# Reading a minibinder's interface with an ImmA/IrrE family metallo-endopeptidase

The target, a Chloroflexota bacterium's metallo-endopeptidase or one domain of it: MLHGRARAIEVWRSHHLSIPVDLQRLVSDLELEIVLFPFKGRVNEMIVGETIGLRPGLPRPWFRWFVAHAVGHYVMHVGSTFELEPWQWVNRARDEWQAEEFAACLLGGPDGWSYSARRLGIPDEKYLLVQKLTGPGG

The starting 81-residue minibinder: SPDEEENQAIIEEALASGGNVDVLMEALAKMVSRGQADAALEAIGRFLEQNPELAREVVDAVESTKNVKIKFAMLHFRSEQ

Modelled complex:
Amino acid sequence: MLHGRARAIEVWRSHHLSIPVDLQRLVSDLELEIVLFPFKGRVNEMIVGETIGLRPGLPRPWFRWFVAHAVGHYVMHVGSTFELEPWQWVNRARDEWQAEEFAACLLGGPDGWSYSARRLGIPDEKYLLVQKLTGPGG
Amino acid sequence: SPDEEENQAIIEEALASGGNVDVLMEALAKMVSRGQADAALEAIGRFLEQNPELAREVVDAVESTKNVKIKFAMLHFRSEQ
């Protein structure tokens, strides 16, 4: 159940992250690239290979959240697609939940529950999730 | 607008090509370079509607291109299907 949390802890430790998480350095360490693409509807981010596509104009906390979410897919879901071609959509509920857990634990770190959403640089809407996943009972 | 008229002409040229995937890929490259995701999605949809037998060839072309914005357009199109 907490696969996303476990992977986020591994990335946090191995890349020596701290609050607020330096996503630019993490993205560089992983050799990922961020590009803007004018997605429509509800789509704010996608990842293809080592390239993260983000909708322009996102508020900074949401930019940070979607980058962390895309990193989660990169570290956990590479090679998890069907036998079909590599660009095929992998948009399963389990994979999305794991990426949400990853983003929360990556941006919150080991003690994220003790910081404000502003200090973490996350959307207010995600604060309860970060508190639940990074709390002492976590 | 002038961009919408140009995009429509580009789409019609691709469709008039008799199912030429290279023409579609050139059209998609122009549209995504201009940030015109709506036009790119429409072009993909209309091309495949008129040429359903070429779906594999379109997929192969999108996979082989280095233009990641075309890949984003195709994945976005599929996510709305």

The site combines target strand residues V35, M46, V48, T51 and G53 with loop residues F37, P38, F39, K40 and V43. The binder meets it mainly through helix 5. All structures and outcomes here are computed, and none is confirmed by experiment. Each mutant is built from and compared with the incumbent, the best design so far.

## 1. Positions 63 and 75

What follows from E to I at position 63 and L to M at position 75? Binder E63 has no lasting contact, while L75 rests on target M46.

Prediction: Binding is much weaker, and the mutant has no reliable placement. Neither change can be blamed separately.

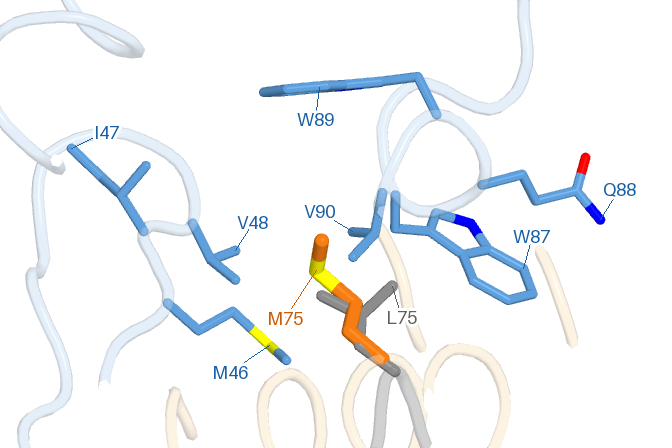
L to M at position 75 near target M46 and V48, with the old side chain gray, the new orange and target residues blue. The close-ups each come from a single predicted structure, whose polar contacts are dashed; some don't hold up in repeat predictions, and the text doesn't count them.

## 2. Position 72

What does F to H at position 72 do? The binder's phenylalanine lies against target V35, F37, F39, M46, V48, T51 and G53.

Prediction: Computed binding goes down sharply, with no dependable pose. A smaller, polar ring probably suits this hydrophobic patch poorly.

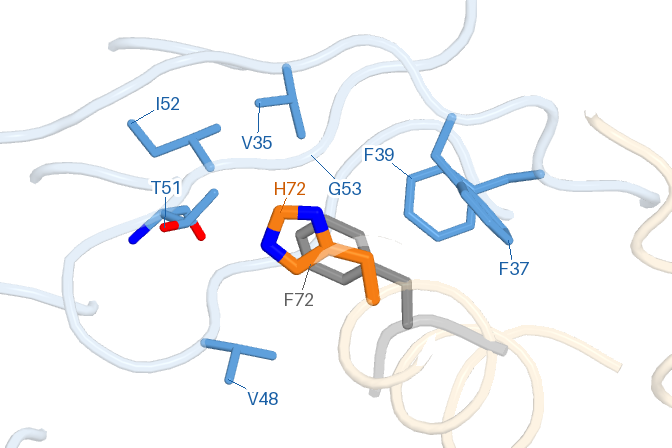
F to H at position 72, overlaid on the incumbent's pose, near target V35, F37 and F39.

## 3. Position 56

Binder R56, in helix 4, forms a salt bridge with target E85. Does R to K at position 56 matter?

Prediction: Affinity is about the same. Lysine holds no steady contact, so the bridge seems dispensable.

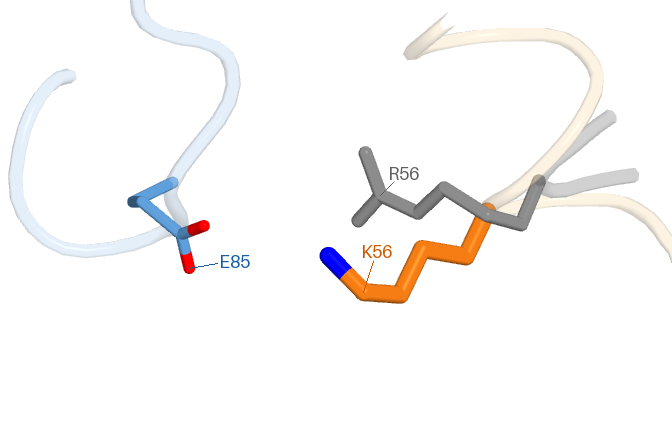
R to K at position 56 beside target E85.

## 4. Position 76

Binder H76 touches target F39, K40 and V43 and hydrogen-bonds to the K40 backbone. What about H to E at position 76?

Prediction: Computed binding holds level. Glutamate loses V43 but keeps the rest and adds a hydrogen bond to the target's G41 backbone. Preserved backbone bonding may explain the tolerance.

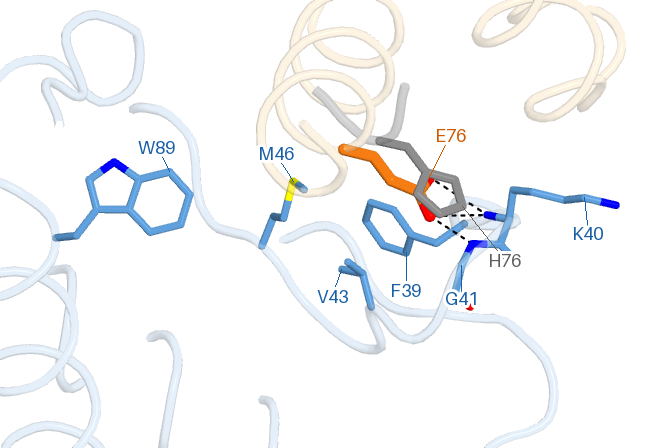
H to E at position 76 near target F39, K40 and G41.

## 5. Position 74

Binder M74, in helix 5, has no regular partner on the target. How does M to Y at position 74 fare?

Prediction: The mutant is a far better predicted binder and becomes the incumbent. Tyrosine meets target loop residue F82, probably extending the interface by burying aromatic surface.

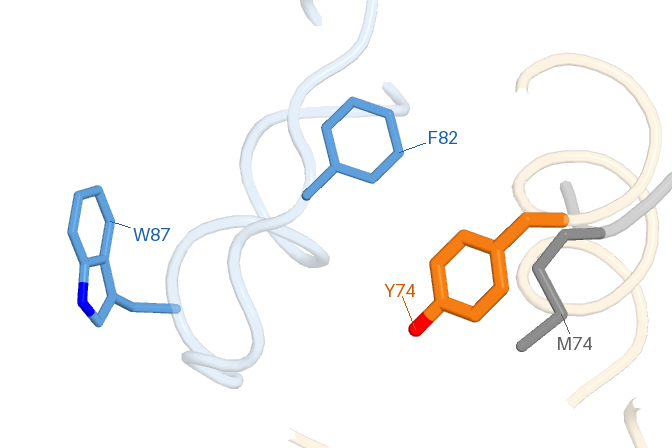
M to Y at position 74 near target F82 and W87.

## 6. Positions 32 and 63

Binder V32, in helix 2, touches target F37, and E63 now touches target F82. What comes of V to N at position 32 with E to L at position 63?

Prediction: Affinity decreases steeply. Both new residues only graze those rings, and either loosened contact could be responsible.

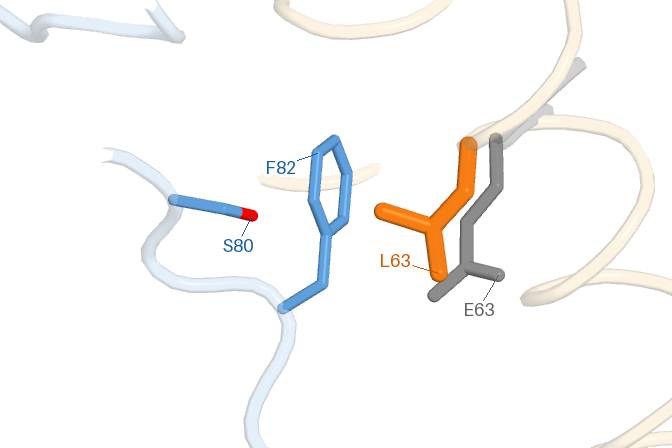
E to L at position 63 near target S80 and F82.

## 7. Positions 69 and 75

Binder K69 lies on target F37, and L75 on target M46 and F82. What happens with K to R at position 69 and L to Y at position 75?

Prediction: Binding is essentially unchanged. Both keep their contacts; arginine adds a hydrogen bond to the target's L36 backbone, and tyrosine reaches target V48. However, binder V62 and Y74 lose F82, perhaps cancelling the gains.

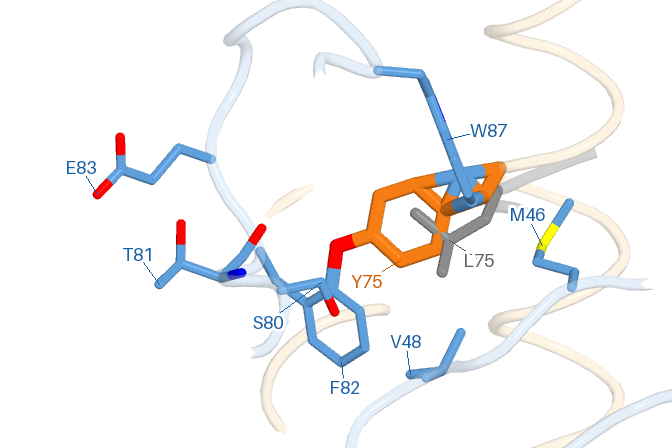
L to Y at position 75 near target M46, V48 and F82.

## 8. Position 76

What would H to K at position 76 do to binding, given the histidine's contacts with target F39, K40 and V43?

Prediction: This is expected to be a much weaker binder, with an uncertain pose. A positive charge beside target K40 may be the trouble.

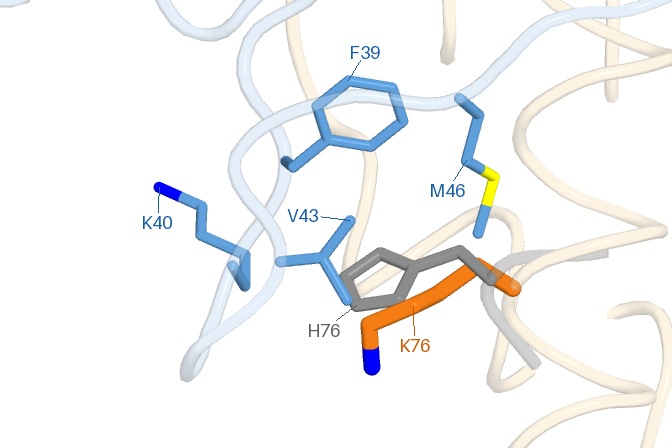
H to K at position 76 near target F39, K40 and V43.

## 9. Positions 68 and 78

Binder V68 sits against target T51, while R78 brushes target F82 and L84. How do V to D at position 68 and R to V at position 78 play out?

Prediction: Binding is far weaker, although aspartate keeps T51 and hydrogen-bonds to it. Valine only skims L84. Partly burying a charge could be costly, but the changes are not separated.

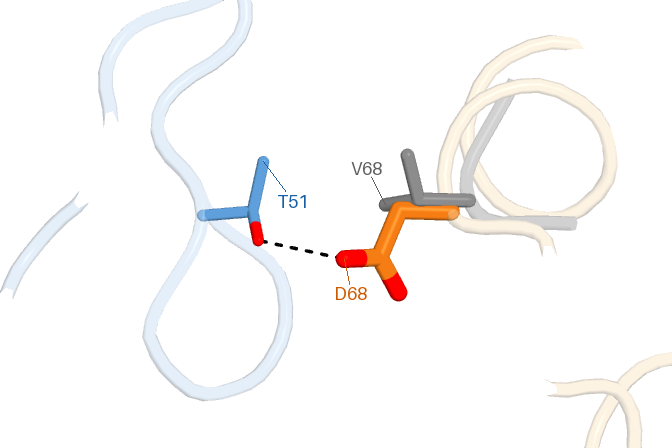
V to D at position 68 beside target T51.

## 10. Positions 38 and 76

Binder D38 leans on target K40, whose backbone H76 hydrogen-bonds. What results from D to Q at position 38 and H to I at position 76?

Prediction: Computed binding goes down heavily. Glutamine scarcely reaches K40, and isoleucine, whose side chain cannot hydrogen-bond, retains only target F39. Together they probably loosen the grip on this loop.

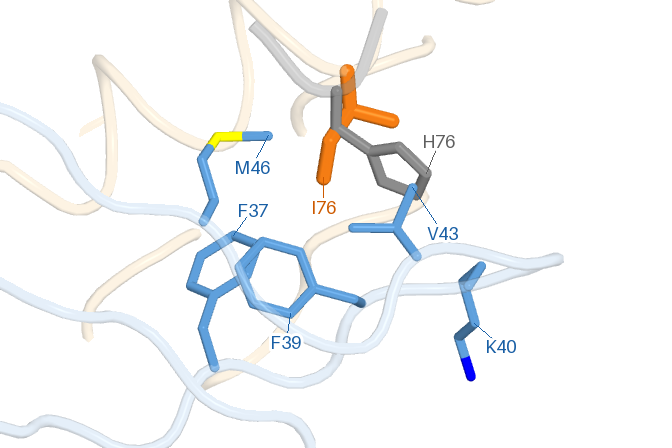
H to I at position 76 near target F39, K40 and V43.

## 11. Positions 62 and 72

Binder V62 touches target F82, and F72 covers the hydrophobic patch. What about V to I at position 62 with F to M at position 72?

Prediction: The mutant is a far poorer predicted binder. Isoleucine keeps F82, while methionine keeps everything except target F39. Losing the aromatic ring is a plausible cause, though not isolated here.

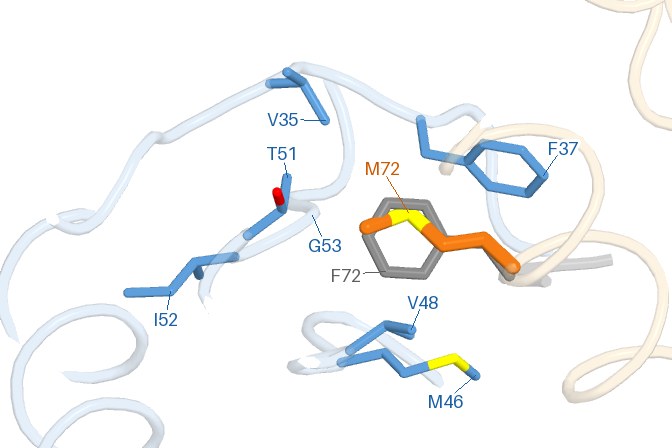
F to M at position 72 near target V35, F37 and M46.

## 12. Position 80

Binder E80, at the end of helix 5, makes no lasting target contact. What does E to M at position 80 bring?

Prediction: Affinity stays about where it is. Methionine finds no partner either, which probably explains the indifference.

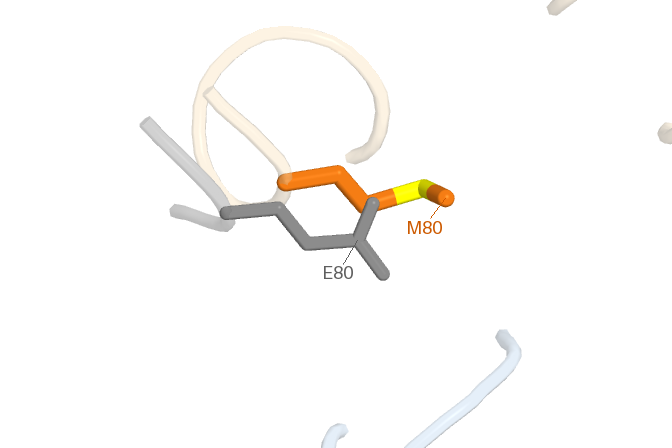
E to M at position 80, with no target residue close enough to draw.

## 13. Position 59

Binder V59, in helix 4, just grazes target F82. Does V to S at position 59 register?

Prediction: Computed binding is much the same. Serine gives up that marginal contact, apparently at little cost.

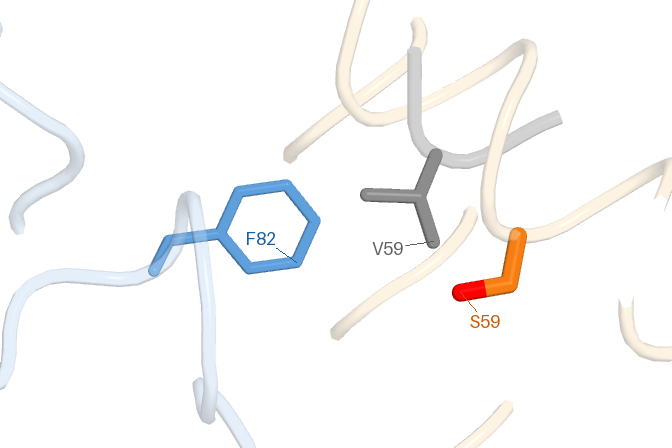
V to S at position 59 near target F82.

## 14. Position 69

Binder K69 rests against the ring of target F37. What follows from K to I at position 69?

Prediction: Affinity decreases. Isoleucine still touches F37, and binder A73 and H76 join it, while D38 loses target K40. These shifts offer no clear explanation.

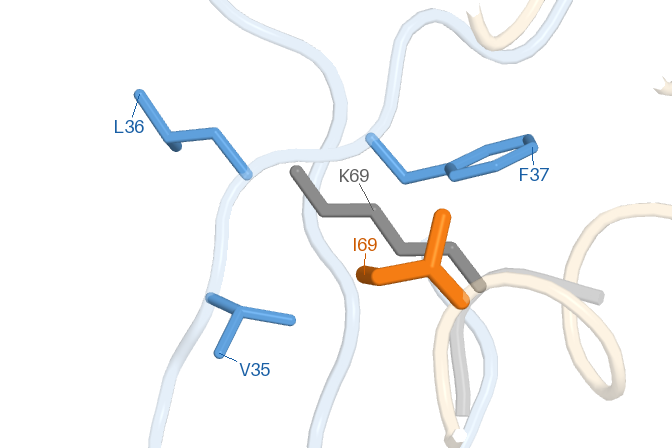
K to I at position 69 near target V35, L36 and F37.

## 15. Position 72

How does F to E at position 72 fare, where the binder's ring meets target V35, F37, F39 and their neighbours?

Prediction: Binding is drastically weaker, and no trustworthy pose emerges. Burying a carboxylate among hydrophobic side chains is probably too costly.

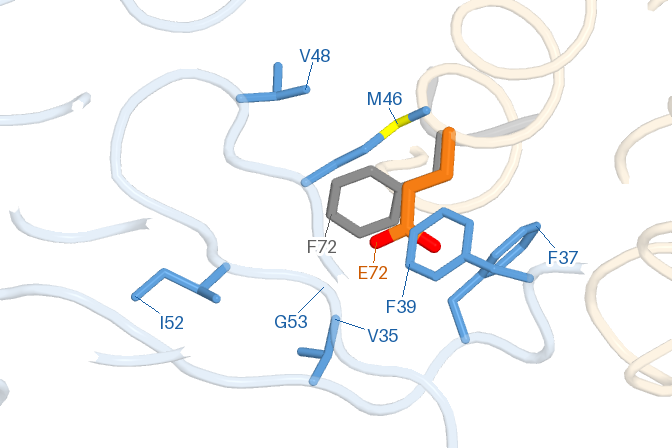
F to E at position 72, overlaid on the incumbent's pose, near target V35, F37 and F39.

## 16. Positions 62 and 76

Binder V62 contacts target F82, and H76 the loop around target K40. What happens with V to K at position 62 and H to Y at position 76?

Prediction: The mutant is expected to be a far weaker binder and cannot be placed with confidence. Charge beside F82 or bulk against the loop could be responsible.

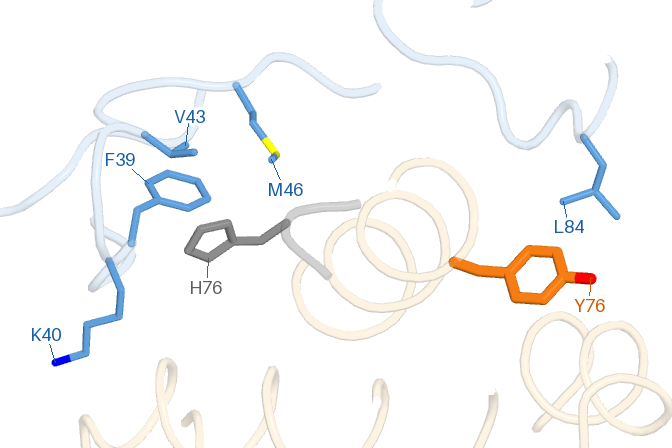
H to Y at position 76, overlaid on the incumbent's pose, near target F39, K40 and V43.

## 17. Positions 41 and 76

Binder L41, in helix 3, has no steady contact, while H76 touches target F39, K40 and V43. What comes of L to R at position 41 with H to N at position 76?

Prediction: Binding is stronger, and this mutant becomes the incumbent. Arginine lies along target K40, which binder D38 no longer rests on. Asparagine loses V43 but keeps F39, K40 and the backbone hydrogen bond. The pair may fit the loop better, and the credit belongs to it jointly.

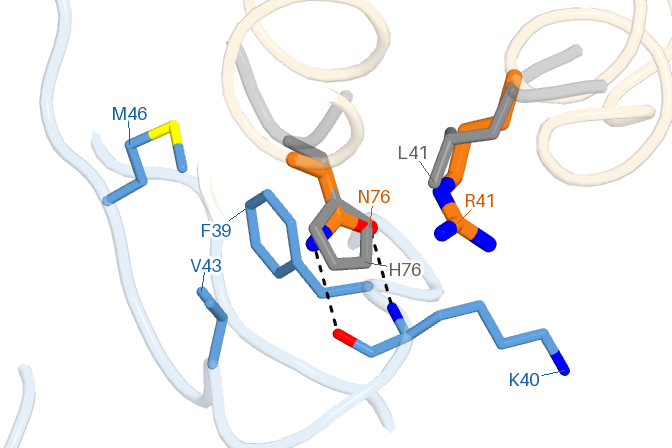
L to R at position 41 and H to N at position 76 near target F39, K40 and V43.

## 18. Position 80

Binder E80 now brushes target K40 and G41. What does E to M at position 80 do in this setting?

Prediction: Computed binding goes up, and the change is kept. Methionine settles against K40, plausibly along its hydrocarbon stem. The same change was neutral earlier, so its value seems to depend on the loop being within reach.

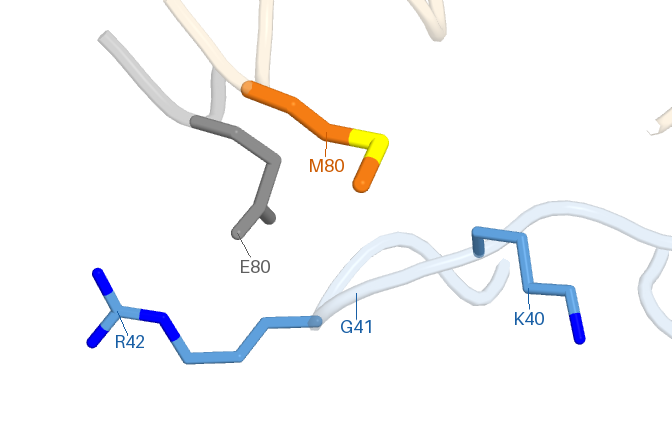
E to M at position 80 near target K40, G41 and R42.

## What this target wants

The best design carries R41, Y74, N76 and M80, and is a far better predicted binder than the start: SPDEEENQAIIEEALASGGNVDVLMEALAKMVSRGQADAAREAIGRFLEQNPELAREVVDAVESTKNVKIKFAYLNFRSMQ

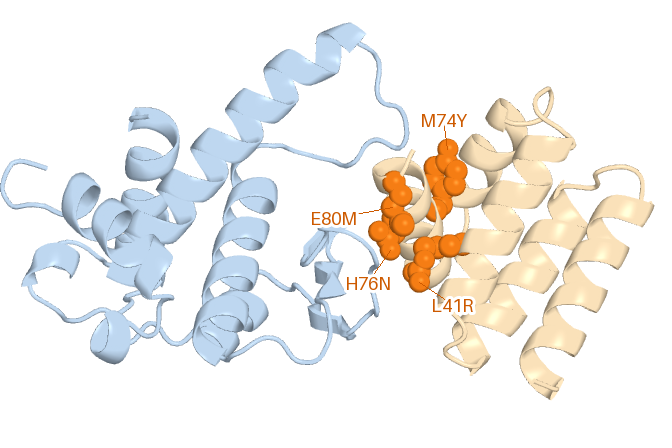
The final complex, with the target pale blue, the binder pale orange and side chains that differ from the start as orange spheres.

The predictions favor phenylalanine at binder position 72, covering the patch around target V35, F37, F39 and M46. They also favor tyrosine at 74 against target F82, which binder V62, E63 and L75 help surround.

At the target's K40 loop, they favor a polar residue at 76 that hydrogen-bonds to the backbone, best as asparagine paired with R41, and then methionine at 80. Position 69 does better with lysine than isoleucine, while 56 and 59 tolerate the changes tried.

The predictions argue against polar or charged residues at 72 and lysine at 76. Methionine at 72, aspartate at 68, and isoleucine or tyrosine at 76 are also suspect, though each is tested only alongside another change.